The starting design is a 112-residue nanobody that sits against the strands and adjoining loops of its target, an archaeal DUF3303 domain-containing protein. All structures and effects on binding described here are computed, so treat them as plausible guesses and not as measurements.

Target sequence: MVGVMFKKVLLRHGFRRNRRSDELQYITHWDNVGGVYVTLKPKMAIVEIKDRNVIHVFKSAKELDAFIKNLRESSIPFM

Starting nanobody: EVQLVESGGGLVQAGGSLRLSCVASGITLEDNVMAWYRQPPGNERDWVATIYEDATFYADSVKGRFTVSRDNAKNTLYLQMNSLEPEDTATYYCWDQDTQIWGQGTLVTVSS

This is the structural model for those sequences.
């Protein structure tokens, strides 16, 4: 089943399905990062971070999870 | 060590076409996420298109007019630009996700 592992990662990090999209898209917003959009395709996840104007593509849920963890930790600098 | 070199830019009239090339050295493009971005004069760099394996993705503003592709034997990324508009005037850059290296860009000017 394509995307099951991607979906698990996204839900664990607090993403929610964007019901307004025709794509299989998940969204969240973090104060330090801004809006984060992830579109799932059969073998990859496409991540858009609005404030950076760069699109990232990941071919495995492990890579996606690592990227999201790093993004969240970098965006919450004072713990 | 890793370099991306764009070429193929120039002056073209609206409605015309251009094909941009990005030749890579120090990396193999076949397994990489590669993209085209553009920076219009006086503006921020905007995403244009991405290719990964046989999948391609496009910004809404270029969908249907631009096609990204690659030739793995030549280690080259292409952007075919059709039905060009003055708003497509920009410096076009190729980008590799793994290394986060940018090319130096090639200027496209679309005259009305």
């Amino acid at each position: 089943m394509v995307g099951v592992m991607f979906k698990k990662v996204l839900l664990r990090h607090g993403f929610r399905r964007n019901r307004r999209s025709d794509e299989l898209q998940y969204i969240t917003h973090w104060d330090n990062v801004g809006g984060v959009y992830v579109t799932l395709k059969p073998k990859m996840a496409i991540v858009e971070i609005k404030d950076r104007n760069v699109i990232h593509v990941f071919k495995s849920a492990k890579e996606l999870d690592a990227f999201i963890k790093n993004l969240r930790e970098s965006s919450i600098p004072f713990m | 060590e890793v370099q991306l070199v764009e070429s193929g830019g120039g002056l073209v009239q609206a409605g015309g076409s251009l094909r941009l090339s990005c030749v890579a050295s120090g990396i193999t493009l076949e397994d990489n996420v590669m993209a085209w971005y553009r920076q219009p004069p006086g503006n921020e760099r905007d995403w244009v298109a991405t290719i990964y394996e046989d999948a391609t993705f496009y910004a809404d503003s270029v969908k249907g007019r631009f096609t990204v592709s690659r030739d793995n034997a030549k280690n080259t990324l292409y952007l075919q630009m059709n039905s060009l508009e003055p708003e497509d005037t920009a410096t076009y850059y190729c980008w590799d996700q793994d290394t986060q290296i940018w090319g130096q860009g090639t200027l496209v000017t679309v005259s009305s």

Residues are numbered sequentially along each chain, not by an antibody scheme. In the binder's CDR2, Tyr52 rests on target Met44 and Lys59, Ala55 on Met44, and Phe57 on Lys41, Met44 and Ile46. Val33 of CDR1 meets target Val57. In CDR3, Trp95 touches target Val54, while Gln97 leans on target His56 and hydrogen-bonds to the backbone of Val57. The framework joins in: its Tyr37 touches target Val54 and hydrogen-bonds to the Ile55 backbone, its Trp47 lies on Ile55, and its Glu44 hydrogen-bonds to target Asn53.

Each variant is made from the best design so far, the parent, and compared with it.

Does V33F bring about stronger binding than that of the starting design? No, predicted binding weakens. The binder's small Val33 fits against target Val57, but with phenylalanine there the nanobody cannot be placed reliably. Both side chains are hydrophobic, so the likely trouble is that the ring needs more room than this spot offers.

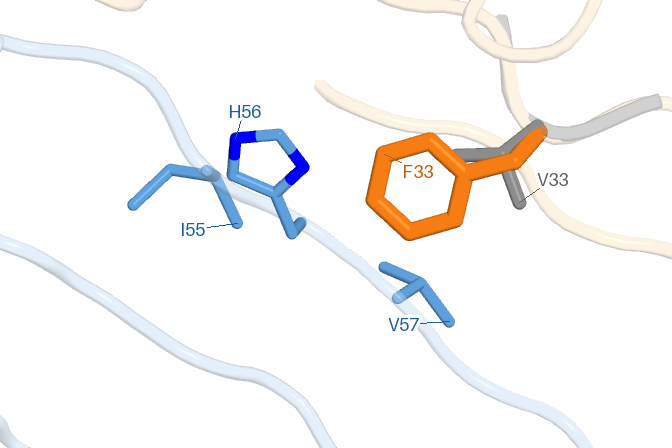
V33F laid onto the parent's pose, with the old side chain gray, the new one orange, and target Ile55, His56 and Val57 blue. These views use one predicted model apiece and draw its polar contacts as dashes; the discussion ignores those that don't recur across predictions.

Would F57K/Q97K strengthen how the binder grips the target? No, the modelled grip weakens, and no trustworthy pose emerges. Binder Phe57 lies on a largely hydrophobic patch around target Met44 and Ile46, and binder Gln97 bonds to the target's backbone. Lysine brings a charge to each site, at position 57 close to the target's own Lys41. Either change could be responsible.

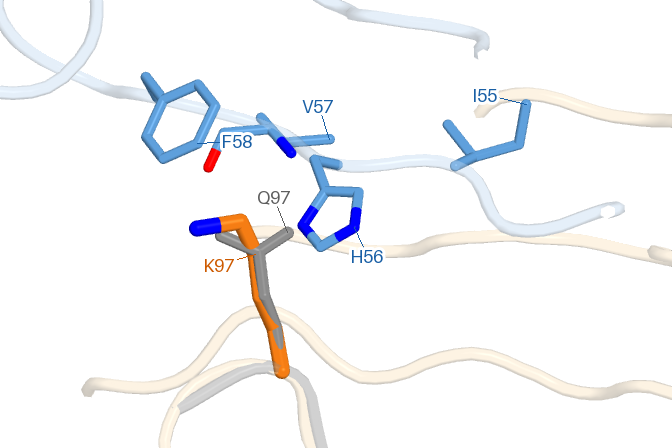
Q97K laid onto the parent's pose, beside target Ile55, His56, Val57 and Phe58.

Does Y52F weaken binding? Yes, it is predicted to. Binder Tyr52 lies against target Met44 and Lys59, and once its hydroxyl is removed the nanobody's position becomes uncertain. This suggests that the polar tip matters as well as the ring, although the parent shows no hydrogen bond that would explain why.

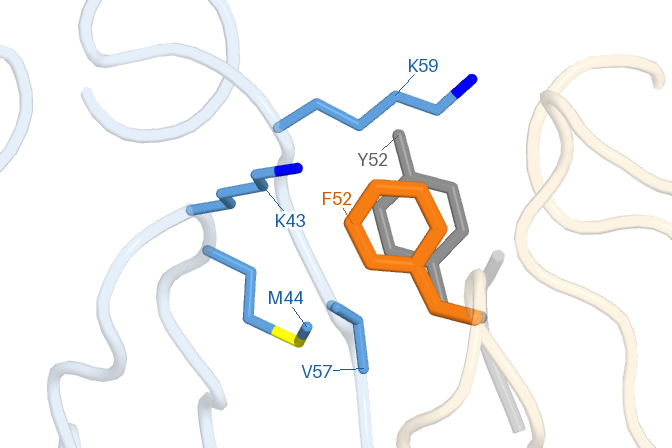
Y52F with target Lys43, Met44, Val57 and Lys59.

How would you describe the impact of T50V on binding? Positive, by prediction, and this variant becomes the parent. Position 50 in CDR2 only grazes target Ile55 and Val57, before and after. Valine keeps threonine's shape but replaces its hydroxyl with a methyl group, which probably suits those nonpolar neighbours.

The pose also shifts. Binder Asp46 reaches target Asn53, binder Trp47 meets target Glu48, and binder Glu53 forms a salt bridge with target Lys43. Meanwhile, the binder's Tyr37 lets go of target Val54 and Ile55, and its Phe57 leaves Met44.

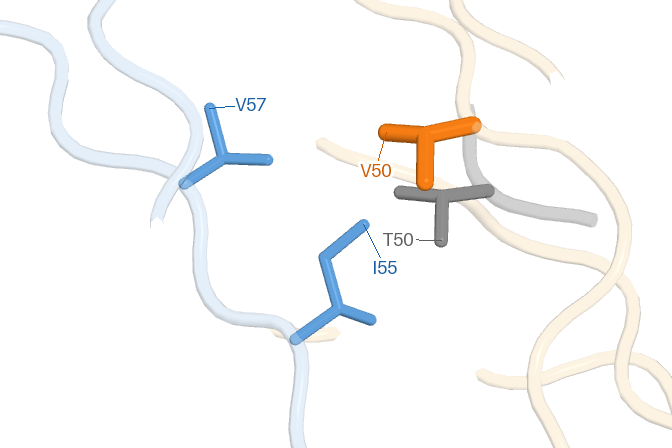
T50V with target Ile55 and Val57.

What verdict would you give F57Y/D98E? Neutral; computed binding is about flat, and the parent stays. Binder Phe57 rests on target Thr39, Ile46 and Ile55. Tyrosine keeps these, reaches target Glu23 and Lys41, and hydrogen-bonds to Thr39 and Glu48. In CDR3, however, the longer Glu98 loses the salt bridge that Asp98 makes with target Lys59. A gain and a loss may be cancelling.

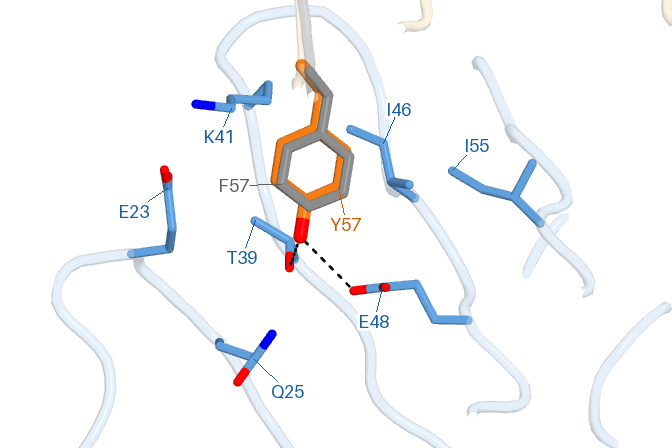
F57Y among target Glu23, Thr39, Lys41, Ile46, Glu48 and Ile55.

Does V50S/E53W produce stronger binding than the parent's? No, predicted binding falls sharply, with no dependable pose. Serine puts a small polar group beside target Ile55 and Val57, while bulky tryptophan replaces the glutamate paired with target Lys43. Both are plausible costs, and this variant cannot separate them.

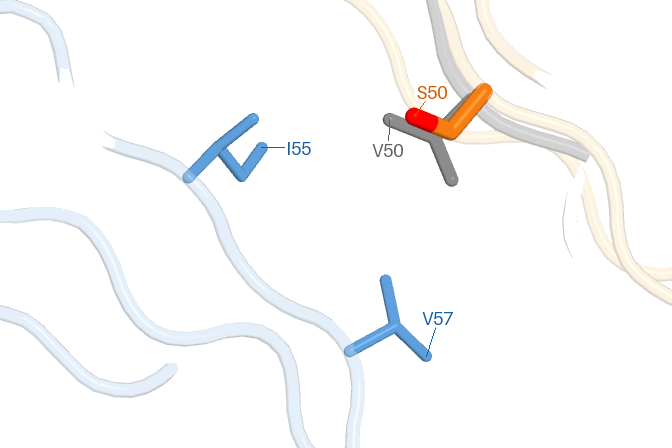
V50S laid onto the parent's pose, near target Ile55 and Val57.

Would E53D tighten the binder's hold? No, modelled binding stays roughly where it is, and the change is not kept. Aspartate is shorter than glutamate but has the same charge and still forms the salt bridge with target Lys43. Binder Val50 settles against target Ile55, with no evident benefit.

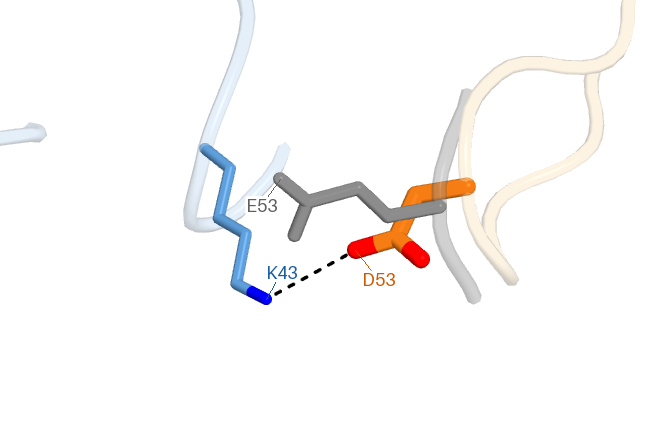
E53D beside target Lys43.

Does T28I weaken binding? No, predicted binding looks unaffected, and the parent is retained. Neither threonine nor isoleucine at this CDR1 position keeps in contact with the target, so the added hydrophobic surface presumably has nothing to cover.

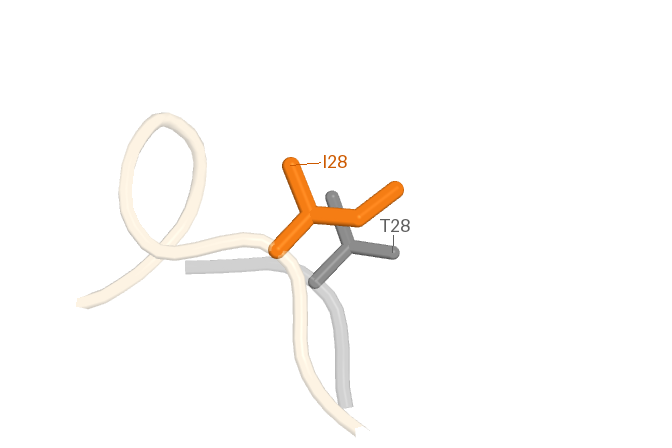
T28I, with no target residue near enough to draw.

What impact would you expect from E53K? Negligible, according to the prediction, so the parent stands. Reversing the charge removes the salt bridge from binder Glu53 to target Lys43, and the new lysine finds no lasting partner. The bridge seems to contribute little in this parent, as often happens when water can solvate both charges.

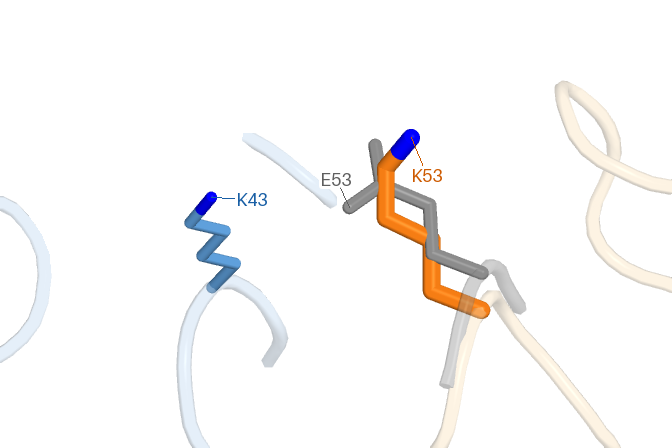
E53K beside target Lys43.

What is your verdict on F57W? Neutral; computed binding hardly moves, and phenylalanine stays. Where binder Phe57 touches target Thr39, Ile46 and Ile55, tryptophan keeps only Ile46. Elsewhere, binder Val50 and Trp95 meet target Ile55 and His56 respectively, and binder Asp98 loses its bridge to target Lys59. A larger aromatic ring appears to be tolerated without adding anything.

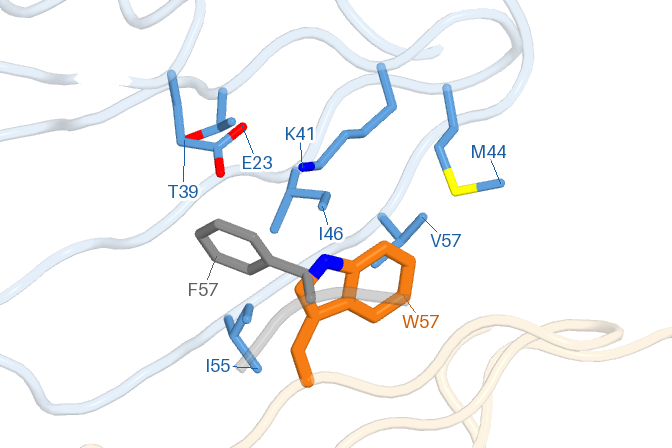
F57W among target Thr39, Lys41, Met44, Ile46 and Ile55.

Does T99N bring about stronger binding than that of the parent? Yes, much stronger binding is predicted, and this variant is the new parent. Neither threonine nor asparagine at this CDR3 position steadily touches the target. The gains appear elsewhere: binder Trp47 forms a backbone-to-backbone hydrogen bond with target Asn53, and binder Phe57 extends onto target Glu23 and Glu48. Asparagine is comfortable in turns and might alter the loop's shape, but no direct contact explains the result.

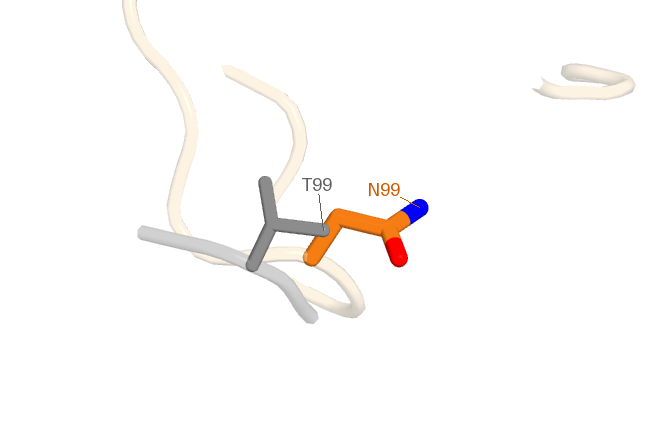
T99N, with no target residue near enough to draw.

Would Y52D strengthen the grip? No, it greatly weakens the modelled grip. Binder Tyr52 spreads across target Lys43, Met44 and Lys59, whereas aspartate reaches only Lys59, forming a salt bridge with it. Among other rearrangements, binder Val33 leaves target Lys59 and binder Asp46 loses its hydrogen bond to target Asn53. A new charge pair apparently cannot replace a broad ring lying on methionine and the hydrocarbon stems of lysines.

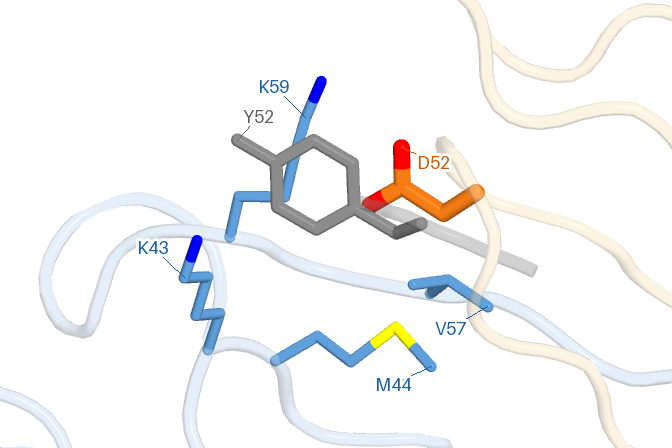
Y52D with target Lys43, Met44, Val57 and Lys59.

Does F57V weaken binding? Yes, and the predicted loss is large. In this parent, binder Phe57 covers target Glu23, Thr39, Lys41, Ile46, Glu48 and Ile55. Valine retains just Lys41 and Ile46, and the backbone of binder Asp31 loses its hydrogen bond to target Lys59. Being hydrophobic seems insufficient here, and the site probably needs the reach of an aromatic ring.

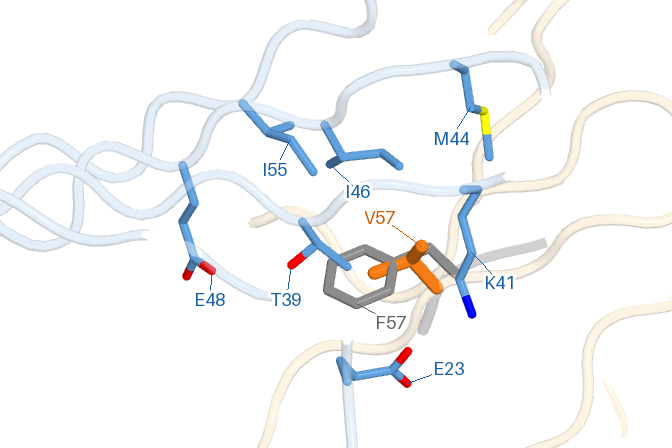
F57V among target Glu23, Thr39, Lys41, Ile46, Glu48 and Ile55.

How would you describe the impact of A55W? Negative, in the computed complex. Binder Ala55 touches target Lys41, while tryptophan lies on Lys43 and Met44 instead, and the pose shifts. The framework's Tyr37 and Trp47 gain contacts, but binder Tyr52 and Glu53 no longer rest on target Lys43, nor binder Val33 on target Lys59. The large ring may be taking its place at its neighbours' expense.

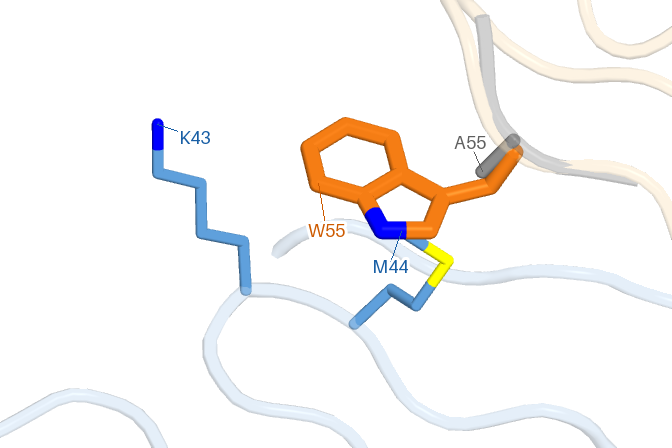
A55W with target Lys43 and Met44, the parent laid onto the variant's pose.

What verdict would you give E53D/F57Y? Favourable; predicted binding goes up, and both changes pass into the parent. Binder Asp53 preserves the packing and salt bridge with target Lys43. Binder Tyr57 gives up target Lys41 but keeps the rest of phenylalanine's footprint and adds hydrogen bonds to target Thr39 and Glu48. Binder Trp47 also picks up target Val54.

The new hydroxyl is a tempting explanation, since E53D alone is neutral in an earlier parent. Still, F57Y is never tested alone, so the credit stays with the pair.

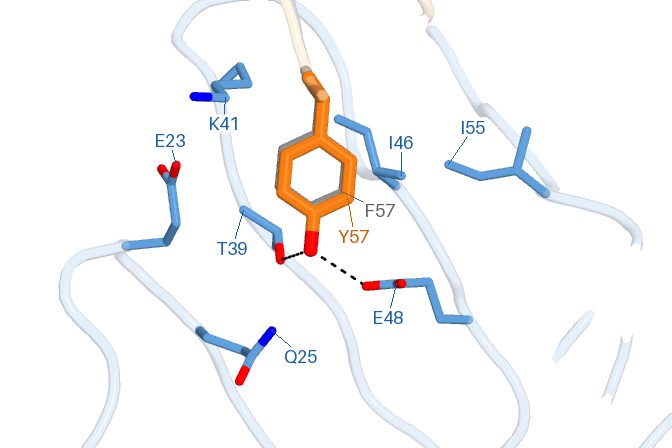
F57Y among target Glu23, Gln25, Thr39, Ile46, Glu48 and Ile55.

Does Y52F/D98T yield stronger binding than the parent's? No, modelled binding drops steeply. Binder Phe52 keeps target Met44 and Lys59 but trades Lys43 for Val57, and binder Thr98 cannot make aspartate's salt bridge with Lys59. Some packing appears elsewhere, yet binder Asp53 parts from target Lys43 and binder Asp31 loses its backbone bond to Lys59. The earlier result for Y52F makes that change a suspect, though either could contribute.

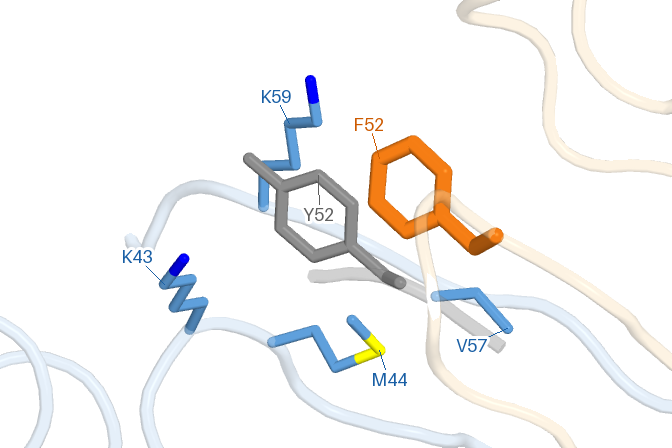
Y52F with target Lys43, Met44, Val57 and Lys59.

Would D53E/D98K strengthen the binder's hold? No, the hold is predicted to be far weaker. Neither new side chain stays in touch with the target, so the salt bridges to its Lys43 and Lys59 disappear. Binder Tyr52 gains a hydrogen bond to Lys59 but leaves Lys43, and binder Asp31 and Asp46 lose their hydrogen bonds. Because earlier parents accommodate Glu53, repulsion between binder Lys98 and target Lys59 is a reasonable, if unproven, explanation.

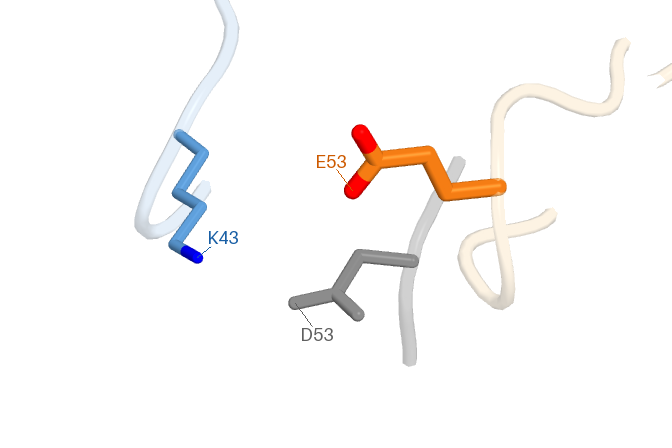
D53E beside target Lys43.

Does V33I/D98N weaken binding? Yes, it is expected to. Binder Ile33 touches target Val57 and Lys59 just as valine does. Binder Asn98 has aspartate's shape without its charge and merely brushes Lys59, which also loses its bond to the backbone of binder Asp31. The missing charge, the extra bulk at position 33, or both may account for the decline.

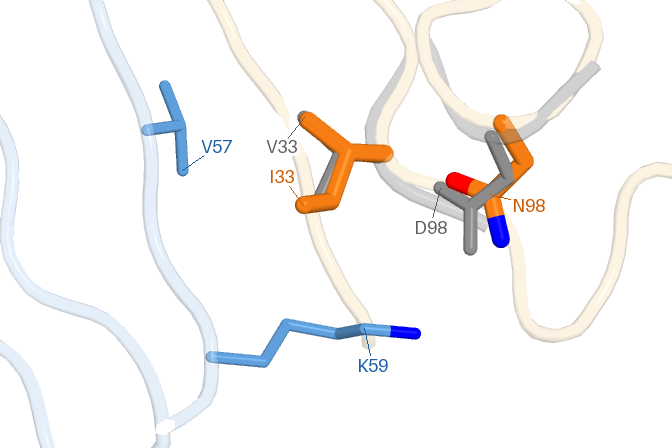
V33I/D98N with target Val57 and Lys59.

How would you describe the impact of V50T on binding? Strongly negative, by prediction. Binder Val50 now sits against target Ile55, and restoring threonine leaves the nanobody without a convincing pose. Since the side chains are nearly the same size, polarity is the likely cause, which agrees with the results for T50V and V50S/E53W.

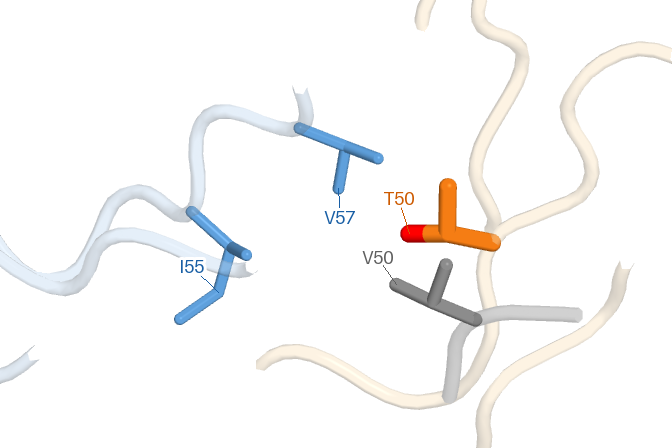
V50T with target Ile55 and Val57.

The best design overall carries T50V/E53D/F57Y/T99N. It is predicted to bind far better than the starting nanobody, although confidence in its modelled interface is only moderate.

Final sequence: EVQLVESGGGLVQAGGSLRLSCVASGITLEDNVMAWYRQPPGNERDWVAVIYDDATYYADSVKGRFTVSRDNAKNTLYLQMNSLEPEDTATYYCWDQDNQIWGQGTLVTVSS

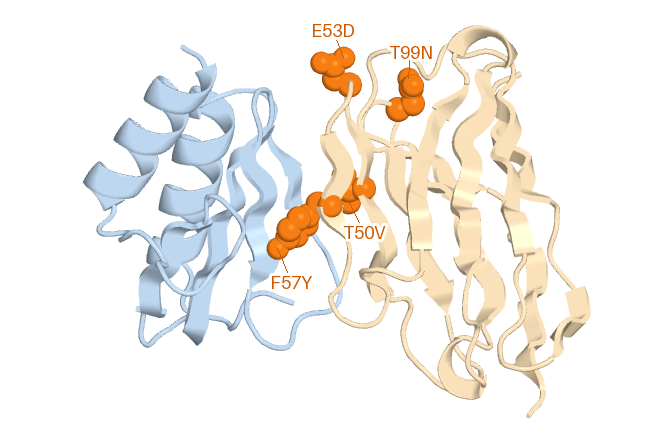
The whole final complex, with the target pale blue, the binder pale orange, and the side chains that differ from the start as orange spheres.

So what does this target want from a binder? The predictions favour a CDR2 that combines aromatic rings with compact nonpolar side chains. Binder position 57 calls for a ring over target Ile46 and Ile55, and the tyrosine of the best design also hydrogen-bonds to target Thr39 and Glu48. Binder position 52 favours tyrosine across target Lys43, Met44 and Lys59. Valine is preferred to threonine at binder position 50, and small residues to large rings at 33 and 55. Asparagine at 99 brings a large predicted gain without any steady contact of its own.

Around this core, the favoured design holds target Asn53 through framework Glu44, Asp46 and Trp47, the backbone of target Val57 through binder Gln97, and target Lys43 and Lys59 through binder Asp53 and Asp98. The evidence for those salt bridges is mixed. Each is lost in some variant without a predicted penalty, and position 98 is never changed alone, though no variant that replaces its aspartate improves on its parent.

The predictions advise against bulky rings at binder positions 33 and 55, a hydroxyl at 50, a non-aromatic side chain at 57, and giving up Tyr52, even in exchange for a new salt bridge.